Interviewer: The target is GrlR, a negative regulator of type III secretion, from Alphaproteobacteria. Its sequence: MKSGLYRVHFQTPLGSGSGVVFASNGRLWGGDAGMYYVGTYSEEGNNLTADISIDRHTSNAGVTSVFGADQVTIKINGQVDGDNVKASGTSPQAPGITFSAVMSFISE

The binder is a nanobody, numbered sequentially, starting as: QVQLVETGGGSVQAGDSLTLSCAASERIPSDYVIGWYRQVPGKEREPVAALAWSSDYANYADSVEGRFTISRDNAKNTMYLRMSSLKPEDTAVYYCAAMKIGGFFLTPDYWGQGTQVTVSS

Modelled complex:
């Protein structure tokens, strides 16, 4: 996958949301208005795997993740297709749930 | 403006059950998530349960999983928290909330005034 900034749109059982991710050299950093994301990724061919930690970046009353926990870990499996990535994810904080995500390249 | 009013709090013994109600003053938009939070004095409000207003999907804090059930009656604009097998550590002020989903997070737009639940050993 190209190193750079990506738009992320994800769908969860509670609803959909968006954020941004910068991916480079097997590491990623990102966030949205309530959460930051940090993690690592690996590629084999067009197959992408990632391990991501998500936590609050701002102490606002009542803000929590879509899984109901303040800290969330996520495993991602996806397919890289040019400037786009289609992925699904799971989390120990939401057992039995698979969410979807799509990433689109914005900029280097 | 949606106003939320909690009822059903009170004092009970460990092991008892209690059901909280949260009435909304007008229809909650279908893309909102409804939920319950609780607060012990000196601590932040913490999430207890959340339910998508338009579906049956709910999540729960680990500490209440298997004991609490969130539900709603859309015709009455009312949500519920059924609490069973209550423990002294469930003692708190309970707040209902109507929330937006943003990024990978929920943020409350509307809060109730709270109802006290006290569980004695």
């Amino acid at each position: 996958m190209k190193s750079g900034l990506y738009r992320v749109h994800f769908q969860t059982p509670l609803g959909s949301g968006s954020g941004v991710v910068f991916a480079s050299n097997g590491r990623l950093w990102g966030g949205d208005a309530g959460m930051y994301y940090v993690g690592t990724y690996s590629e084999e061919g067009n197959n992408l795997t990632a391990d991501i930690s998500i936590d609050r970046h701002t102490s606002n009353a009542g803000v929590t993740s879509v899984f109901g926990a303040d800290q969330v870990t996520i495993k991602i499996n996806g397919q890289v297709d040019g400037d786009n990535v289609k992925a699904s994810g799971t989390s120990p904080q939401a057992p039995g749930i698979t969410f979807s995500a799509v990433m689109s390249f914005i900029s280097e | 403006q949606v106003q939320l009013v909690e009822t059903g709090g009170g004092s009970v013994q460990a092991g008892d059950s209690l059901t909280l109600s949260c009435a909304a003053s007008e229809r909650i938009p279908s893309d909102y998530v409804i939920g319950w939070y609780r607060q012990v004095p000196g601590k932040e409000r913490e999430p207890v349960a959340a339910l998508a207003w338009s579906s049956d999907y709910a999540n729960y804090a680990d500490s209440v999983e298997g004991r609490f059930t969130i539900s709603r009656d859309n015709a009455k604009n009312t949500m519920y928290l059924r609490m069973s097998s209550l423990k002294p550590e469930d003692t708190a002020v309970y707040y209902c909330a109507a929330m937006k989903i943003g990024g990978f997070f929920l943020t409350p737009d509307y809060w109730g005034q709270g109802t006290q639940v006290t569980v004695s050993s």

Where is the site?

Designer: It spans target strands around F10 and I54 and loops around L14, A33 and V66. All structures and binding outcomes here are computed, not measured. Mutations are in the binder, and the residues they touch are the target's. Each step is compared with the parent, the best design so far.

Interviewer: Take Y57I+G103I. Y57 in CDR2 rests on P13, L14 and I97; G103 in CDR3 skims F10 and S18. Is the complex strengthened or weakened?

Designer: Greatly weakened, in the prediction, with no reliable docking. Perhaps the ring is missed, or isoleucine crowds the glycine's space.

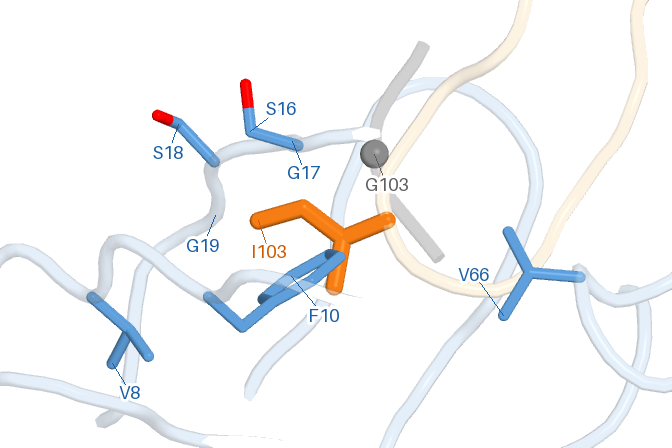
G103I laid onto the parent's pose near target F10, G17 and S18, with the old residue gray, the new orange and the target blue. Only one of the repeated predictions is pictured each time, with dashes for its possible hydrogen bonds; some don't hold up in repeat predictions, and the text doesn't count them.

Interviewer: In CDR3, I101 touches L14 and G15, while F105 covers D32 through M35, and V63. What does I101M+F105Y do to the complex's strength?

Designer: Nothing notable is predicted. M101 adds T12, S16 and V66, but Y105 loses M35 and binder L106 loses packing, so the changes may cancel.

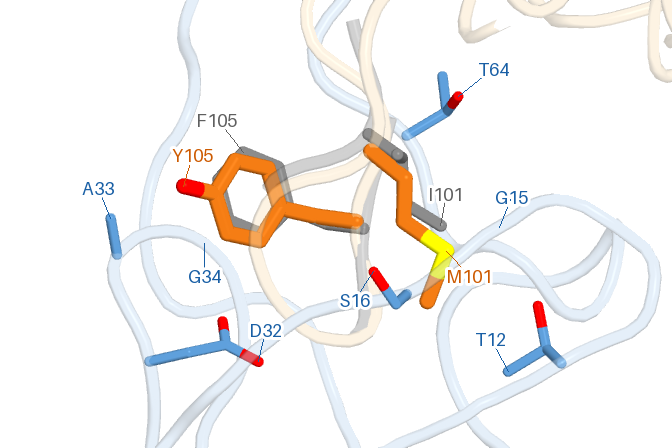
I101M+F105Y beside target T12, S16 and D32.

Interviewer: L51R+F105H+P108Y changes that same phenylalanine, CDR2's L51, which grazes L14, and CDR3's P108, which lies against G62. Will binding be less tight?

Designer: Yes, far less by prediction, and no dependable pose emerges. Each mutation adds polarity or bulk, so the cause is unresolved.

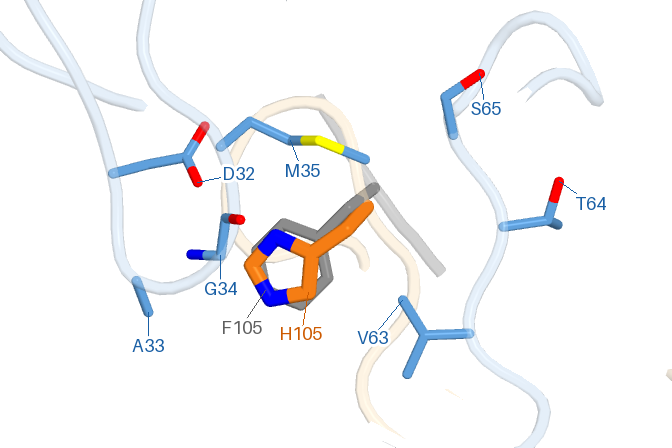
F105H near target D32, A33 and M35.

Interviewer: In CDR3, G102 and G103 brush the strand around G17. F104 sits among F10, I54, V66, F67 and I74, its backbone hydrogen-bonded to D32 and V66. Does G102R+G103R+F104L compromise recognition?

Designer: Yes, severely: the model finds no convincing complex. Adjacent arginines may overcrowd the turn, though none of these mutations is isolated.

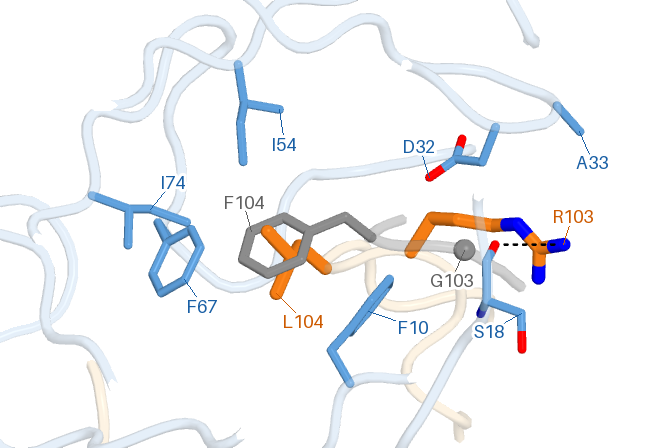
G103R+F104L near target F10, S18 and I54.

Interviewer: L51W+F104S+L106T revisits L51 and F104. L106, in CDR3, touches L14, T64 and V66, pairing backbones with T64. Stronger or weaker?

Designer: Predicted to be much weaker, without a settled pose. Small polar side chains probably cover these hydrophobic surfaces poorly.

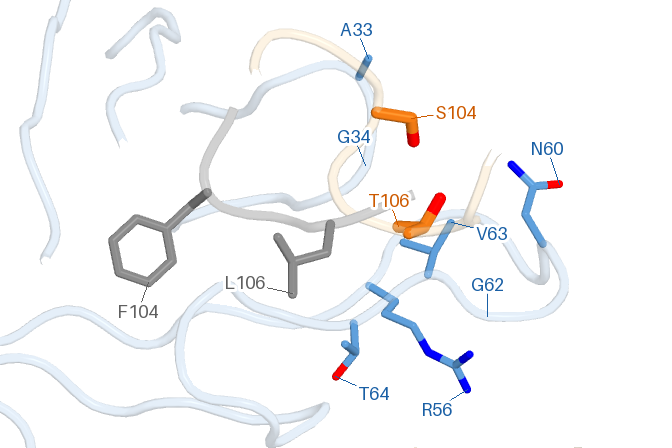
F104S+L106T laid onto the parent's pose, with target A33, V63 and T64.

Interviewer: I34L+Y57F+F104L changes CDR1's I34, which has no steady contact, the ring on P13, L14 and I97, and the phenylalanine beside F10. What happens to the complex?

Designer: It is predicted to strengthen, making this the parent. F57 keeps the same partners. L104 retains its backbone bonds, loses F67 and I74, and gains target Y37. Both remain hydrophobic, which probably suits the site, but credit can't be divided.

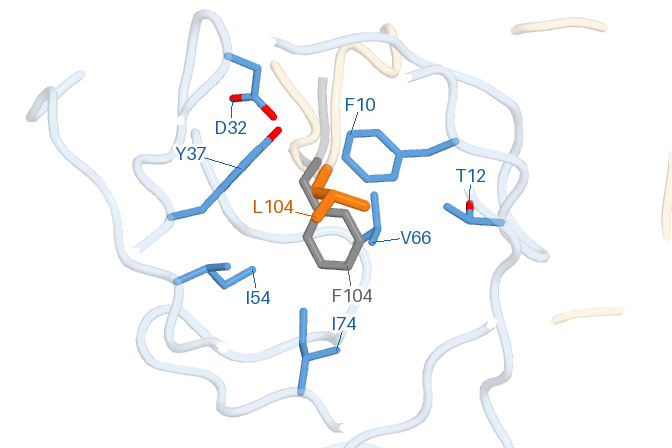
F104L among target F10, Y37 and I54.

Interviewer: CDR2's D56 has no lasting contact, and F105 covers D32 through M35. Is the target held less tightly after D56G+F105Y?

Designer: No, more tightly, the model says, and both carry forward. Y105 also reaches V63. G56 stays off the target but might relax CDR2. Tyrosine brought no net gain alongside I101M, so its own contribution is uncertain.

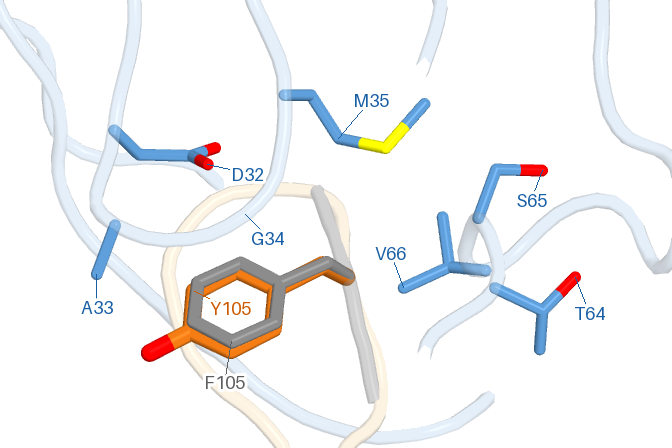
F105Y beside target D32, G34 and M35.

Interviewer: Now I101 touches L14, G15 and V66, G102 grazes G17, and P108 meets G62. Does I101M+G102R+P108V compromise recognition?

Designer: No, predicted recognition is about unchanged, so the parent stays. M101 adds T12 and S16, while R102 and V108 bond to the backbones of S18 and G62. Possibly offsetting this, binder Y37 loses G62, and binder E44 loses a salt bridge to R56.

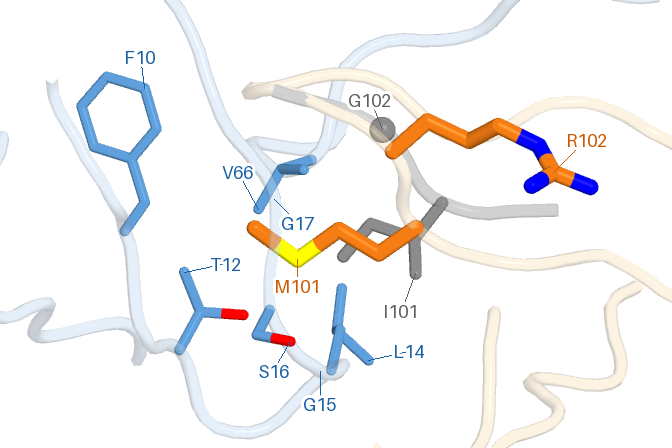
I101M+G102R along target T12, L14 and S16.

Interviewer: Consider A58T+G102R+T107E. CDR2's A58 lacks steady contacts, G102 grazes G17, and CDR3's T107 brushes V63. Does the complex strengthen or weaken?

Designer: It weakens sharply in the model. R102 bonds to S18, but T58 and E107 make no steady contact, and binder L106 loses V66. The loop may sit less well.

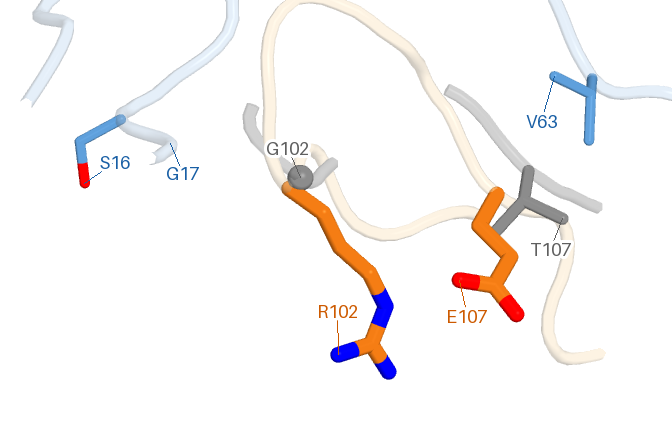
G102R+T107E near target S16, G17 and V63.

Interviewer: And S55N+G102R, changing that glycine and a CDR2 serine that skims P13?

Designer: Predicted strength falls steeply. N55 still only skims P13. The S18 bond forms, but L106 again loses V66, and binder N59 loses I97. That backbone bond apparently isn't enough.

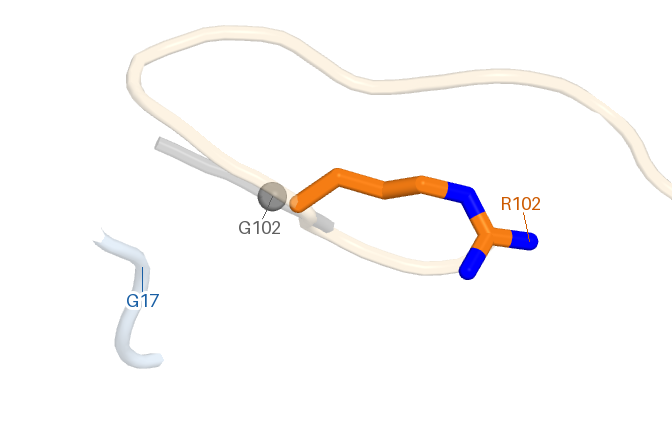
G102R beside target G17.

Interviewer: I101M+G102R+T107E changes the isoleucine on L14, G15 and V66, the glycine by G17 and the threonine by V63. Will binding loosen?

Designer: No, it is predicted to tighten, giving a new parent. M101 spans T12, L14, G15, S16 and V66, R102 bonds to S18, and E107 has no steady partner. L106 keeps V66, although binder N59 loses its bond there. Arginine has fared badly beside I101, so flexible methionine may help accommodate it.

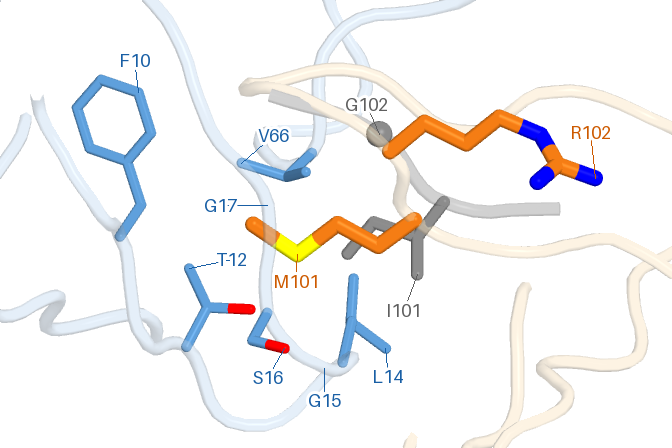
I101M+G102R with target T12, G15 and V66.

Interviewer: S55 skims P13, Y105 covers D32 through M35 plus V63, and L106 touches L14 and V66. Does recognition suffer with S55V+Y105K+L106I?

Designer: Yes, badly, with no credible pose predicted. Lysine lacks the ring's flat face, and isoleucine's branching might disturb backbone pairing with T64.

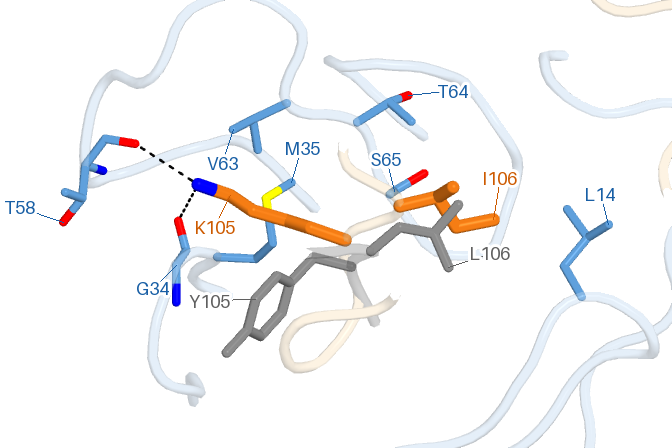
Y105K+L106I near target L14, M35 and T64.

Interviewer: F57 rests on P13, L14 and I97, L104 on F10, Y37 and I54, and L106 on L14 and V66. Does F57Y+L104P+L106S strengthen or weaken the complex?

Designer: It weakens it greatly, by prediction, leaving placement uncertain. Proline cannot donate a backbone hydrogen bond, and serine removes hydrophobic bulk; either could matter.

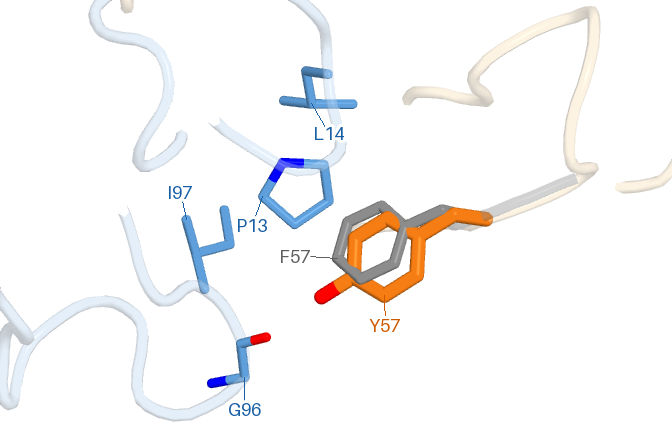
F57Y laid onto the parent's pose beside target P13, L14 and I97.

Interviewer: F57E+N59K+L106T alters that same F57 and L106, plus CDR2's N59, which brushes V66 through G68, and I97. What does it do to strength?

Designer: The computed loss is large. E57 keeps only P13, and K59 lies against L14, V66 and F67. T106 hydrogen-bonds to S65 and V66 but loses L14 and the T64 pairing. Charges on this hydrophobic patch are probably costly.

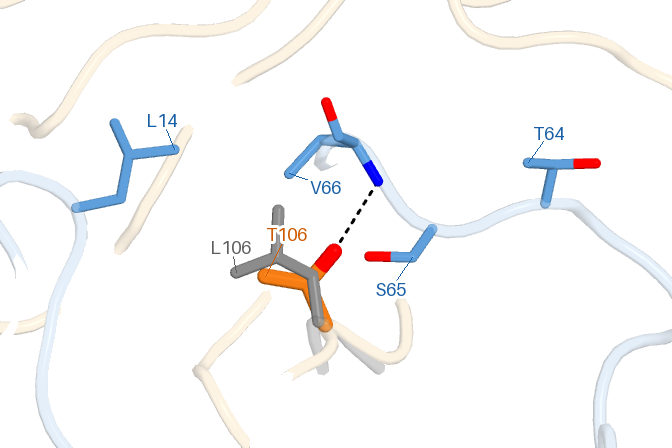
L106T among target L14, S65 and V66.

Interviewer: S55L+N59Y+L104K changes those light CDR2 contacts at P13 and V66, and the leucine against F10, Y37 and I54. Is binding less tight?

Designer: Yes, far less is the expectation, and no trustworthy pose appears. Burying lysine's charge in that pocket is a plausible cause.

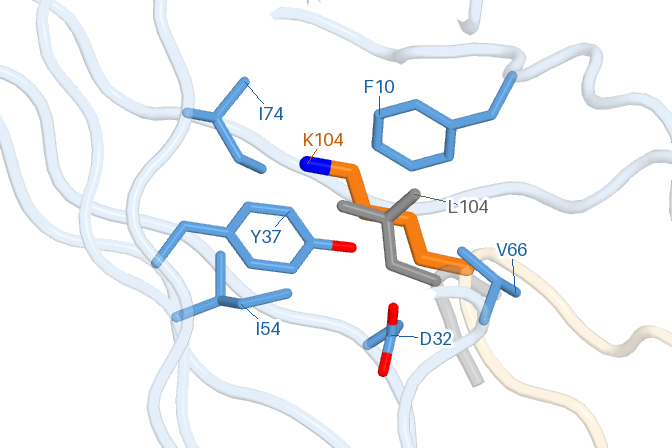
L104K laid onto the parent's pose among target F10, Y37 and I54.

Interviewer: A52I+F57W+L104F involves CDR2's A52, which grazes P13 and L14, the ring beside them, and the pocket leucine. Is recognition compromised?

Designer: Yes, heavily, in the model. I52 presses on P13 and L14, W57 loses P13, and F104 reaches further, to F67, I74 and F99. Since F104 fitted the starting design, I suspect crowding in CDR2.

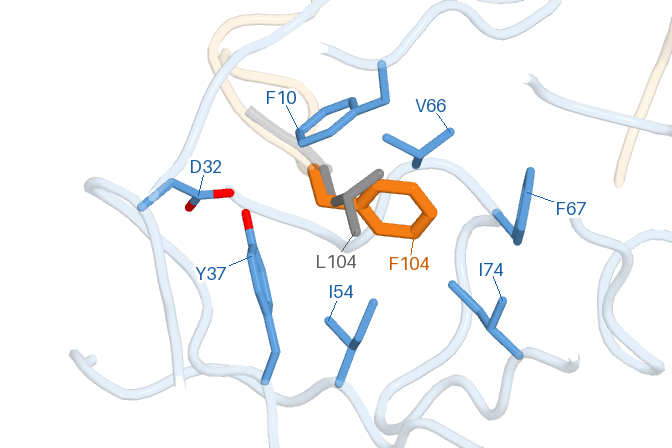
L104F among target F10, F67 and I74.

Interviewer: G56 has no steady contact, and F57 rests on P13, L14 and I97. Does G56D+F57Y strengthen or weaken the complex?

Designer: It is predicted to weaken it. D56 stays off the target and Y57 adds G96, while binder E44 loses R56, L104 loses I54 and Y105 loses M35. This supports keeping G56 and F57 together, without separating their effects.

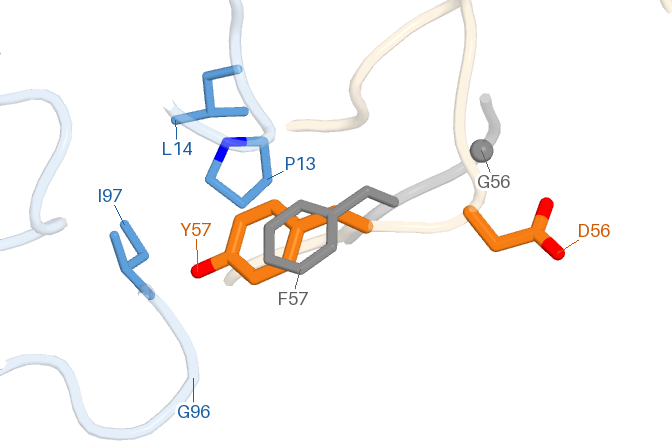
G56D+F57Y near target P13, G96 and I97.

Interviewer: Which design is best overall?

Designer: The one carrying I34L+D56G+Y57F+I101M+G102R+L104L's pocket leucine+F105Y+T107E, where that leucine comes from F104L. It is predicted to bind far better than the start, with a confidently modelled interface: QVQLVETGGGSVQAGDSLTLSCAASERIPSDYVLGWYRQVPGKEREPVAALAWSSGFANYADSVEGRFTISRDNAKNTMYLRMSSLKPEDTAVYYCAAMKMRGLYLEPDYWGQGTQVTVSS

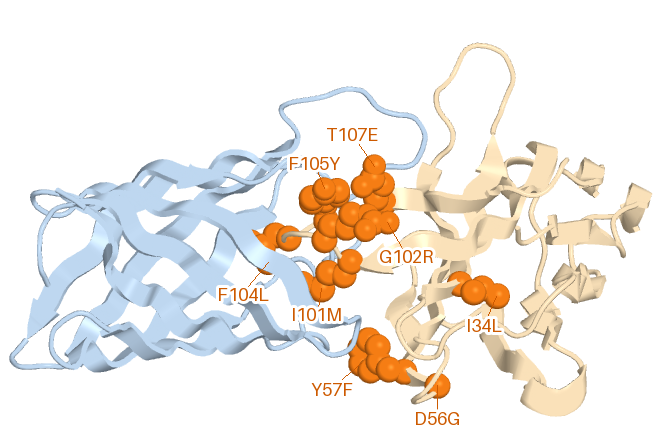
The final complex, target pale blue and binder pale orange, with changed side chains as orange spheres.

Interviewer: What does this target want from a binder?

Designer: The predictions favor a CDR3 combining hydrophobic contact with backbone pairing. That means leucine at 104 against target F10, Y37 and I54, tyrosine or phenylalanine at 105 over D32 through M35, and leucine at 106 by L14 and V66. Methionine at 101 goes with arginine at 102, whose backbone meets S18. In CDR2, they favor G56 with F57 against the target's P13, L14 and I97. Binder Y37, P108 and W111 hold target G62, and binder E44 pairs with R56.

They disfavor R102 beside I101, bulk at 103, extra bulk around 52 and 57, charge at 57, 104 or 105, and small polar residues at 104 or 106. These mutations all came in combinations, so the individual warnings remain inferences.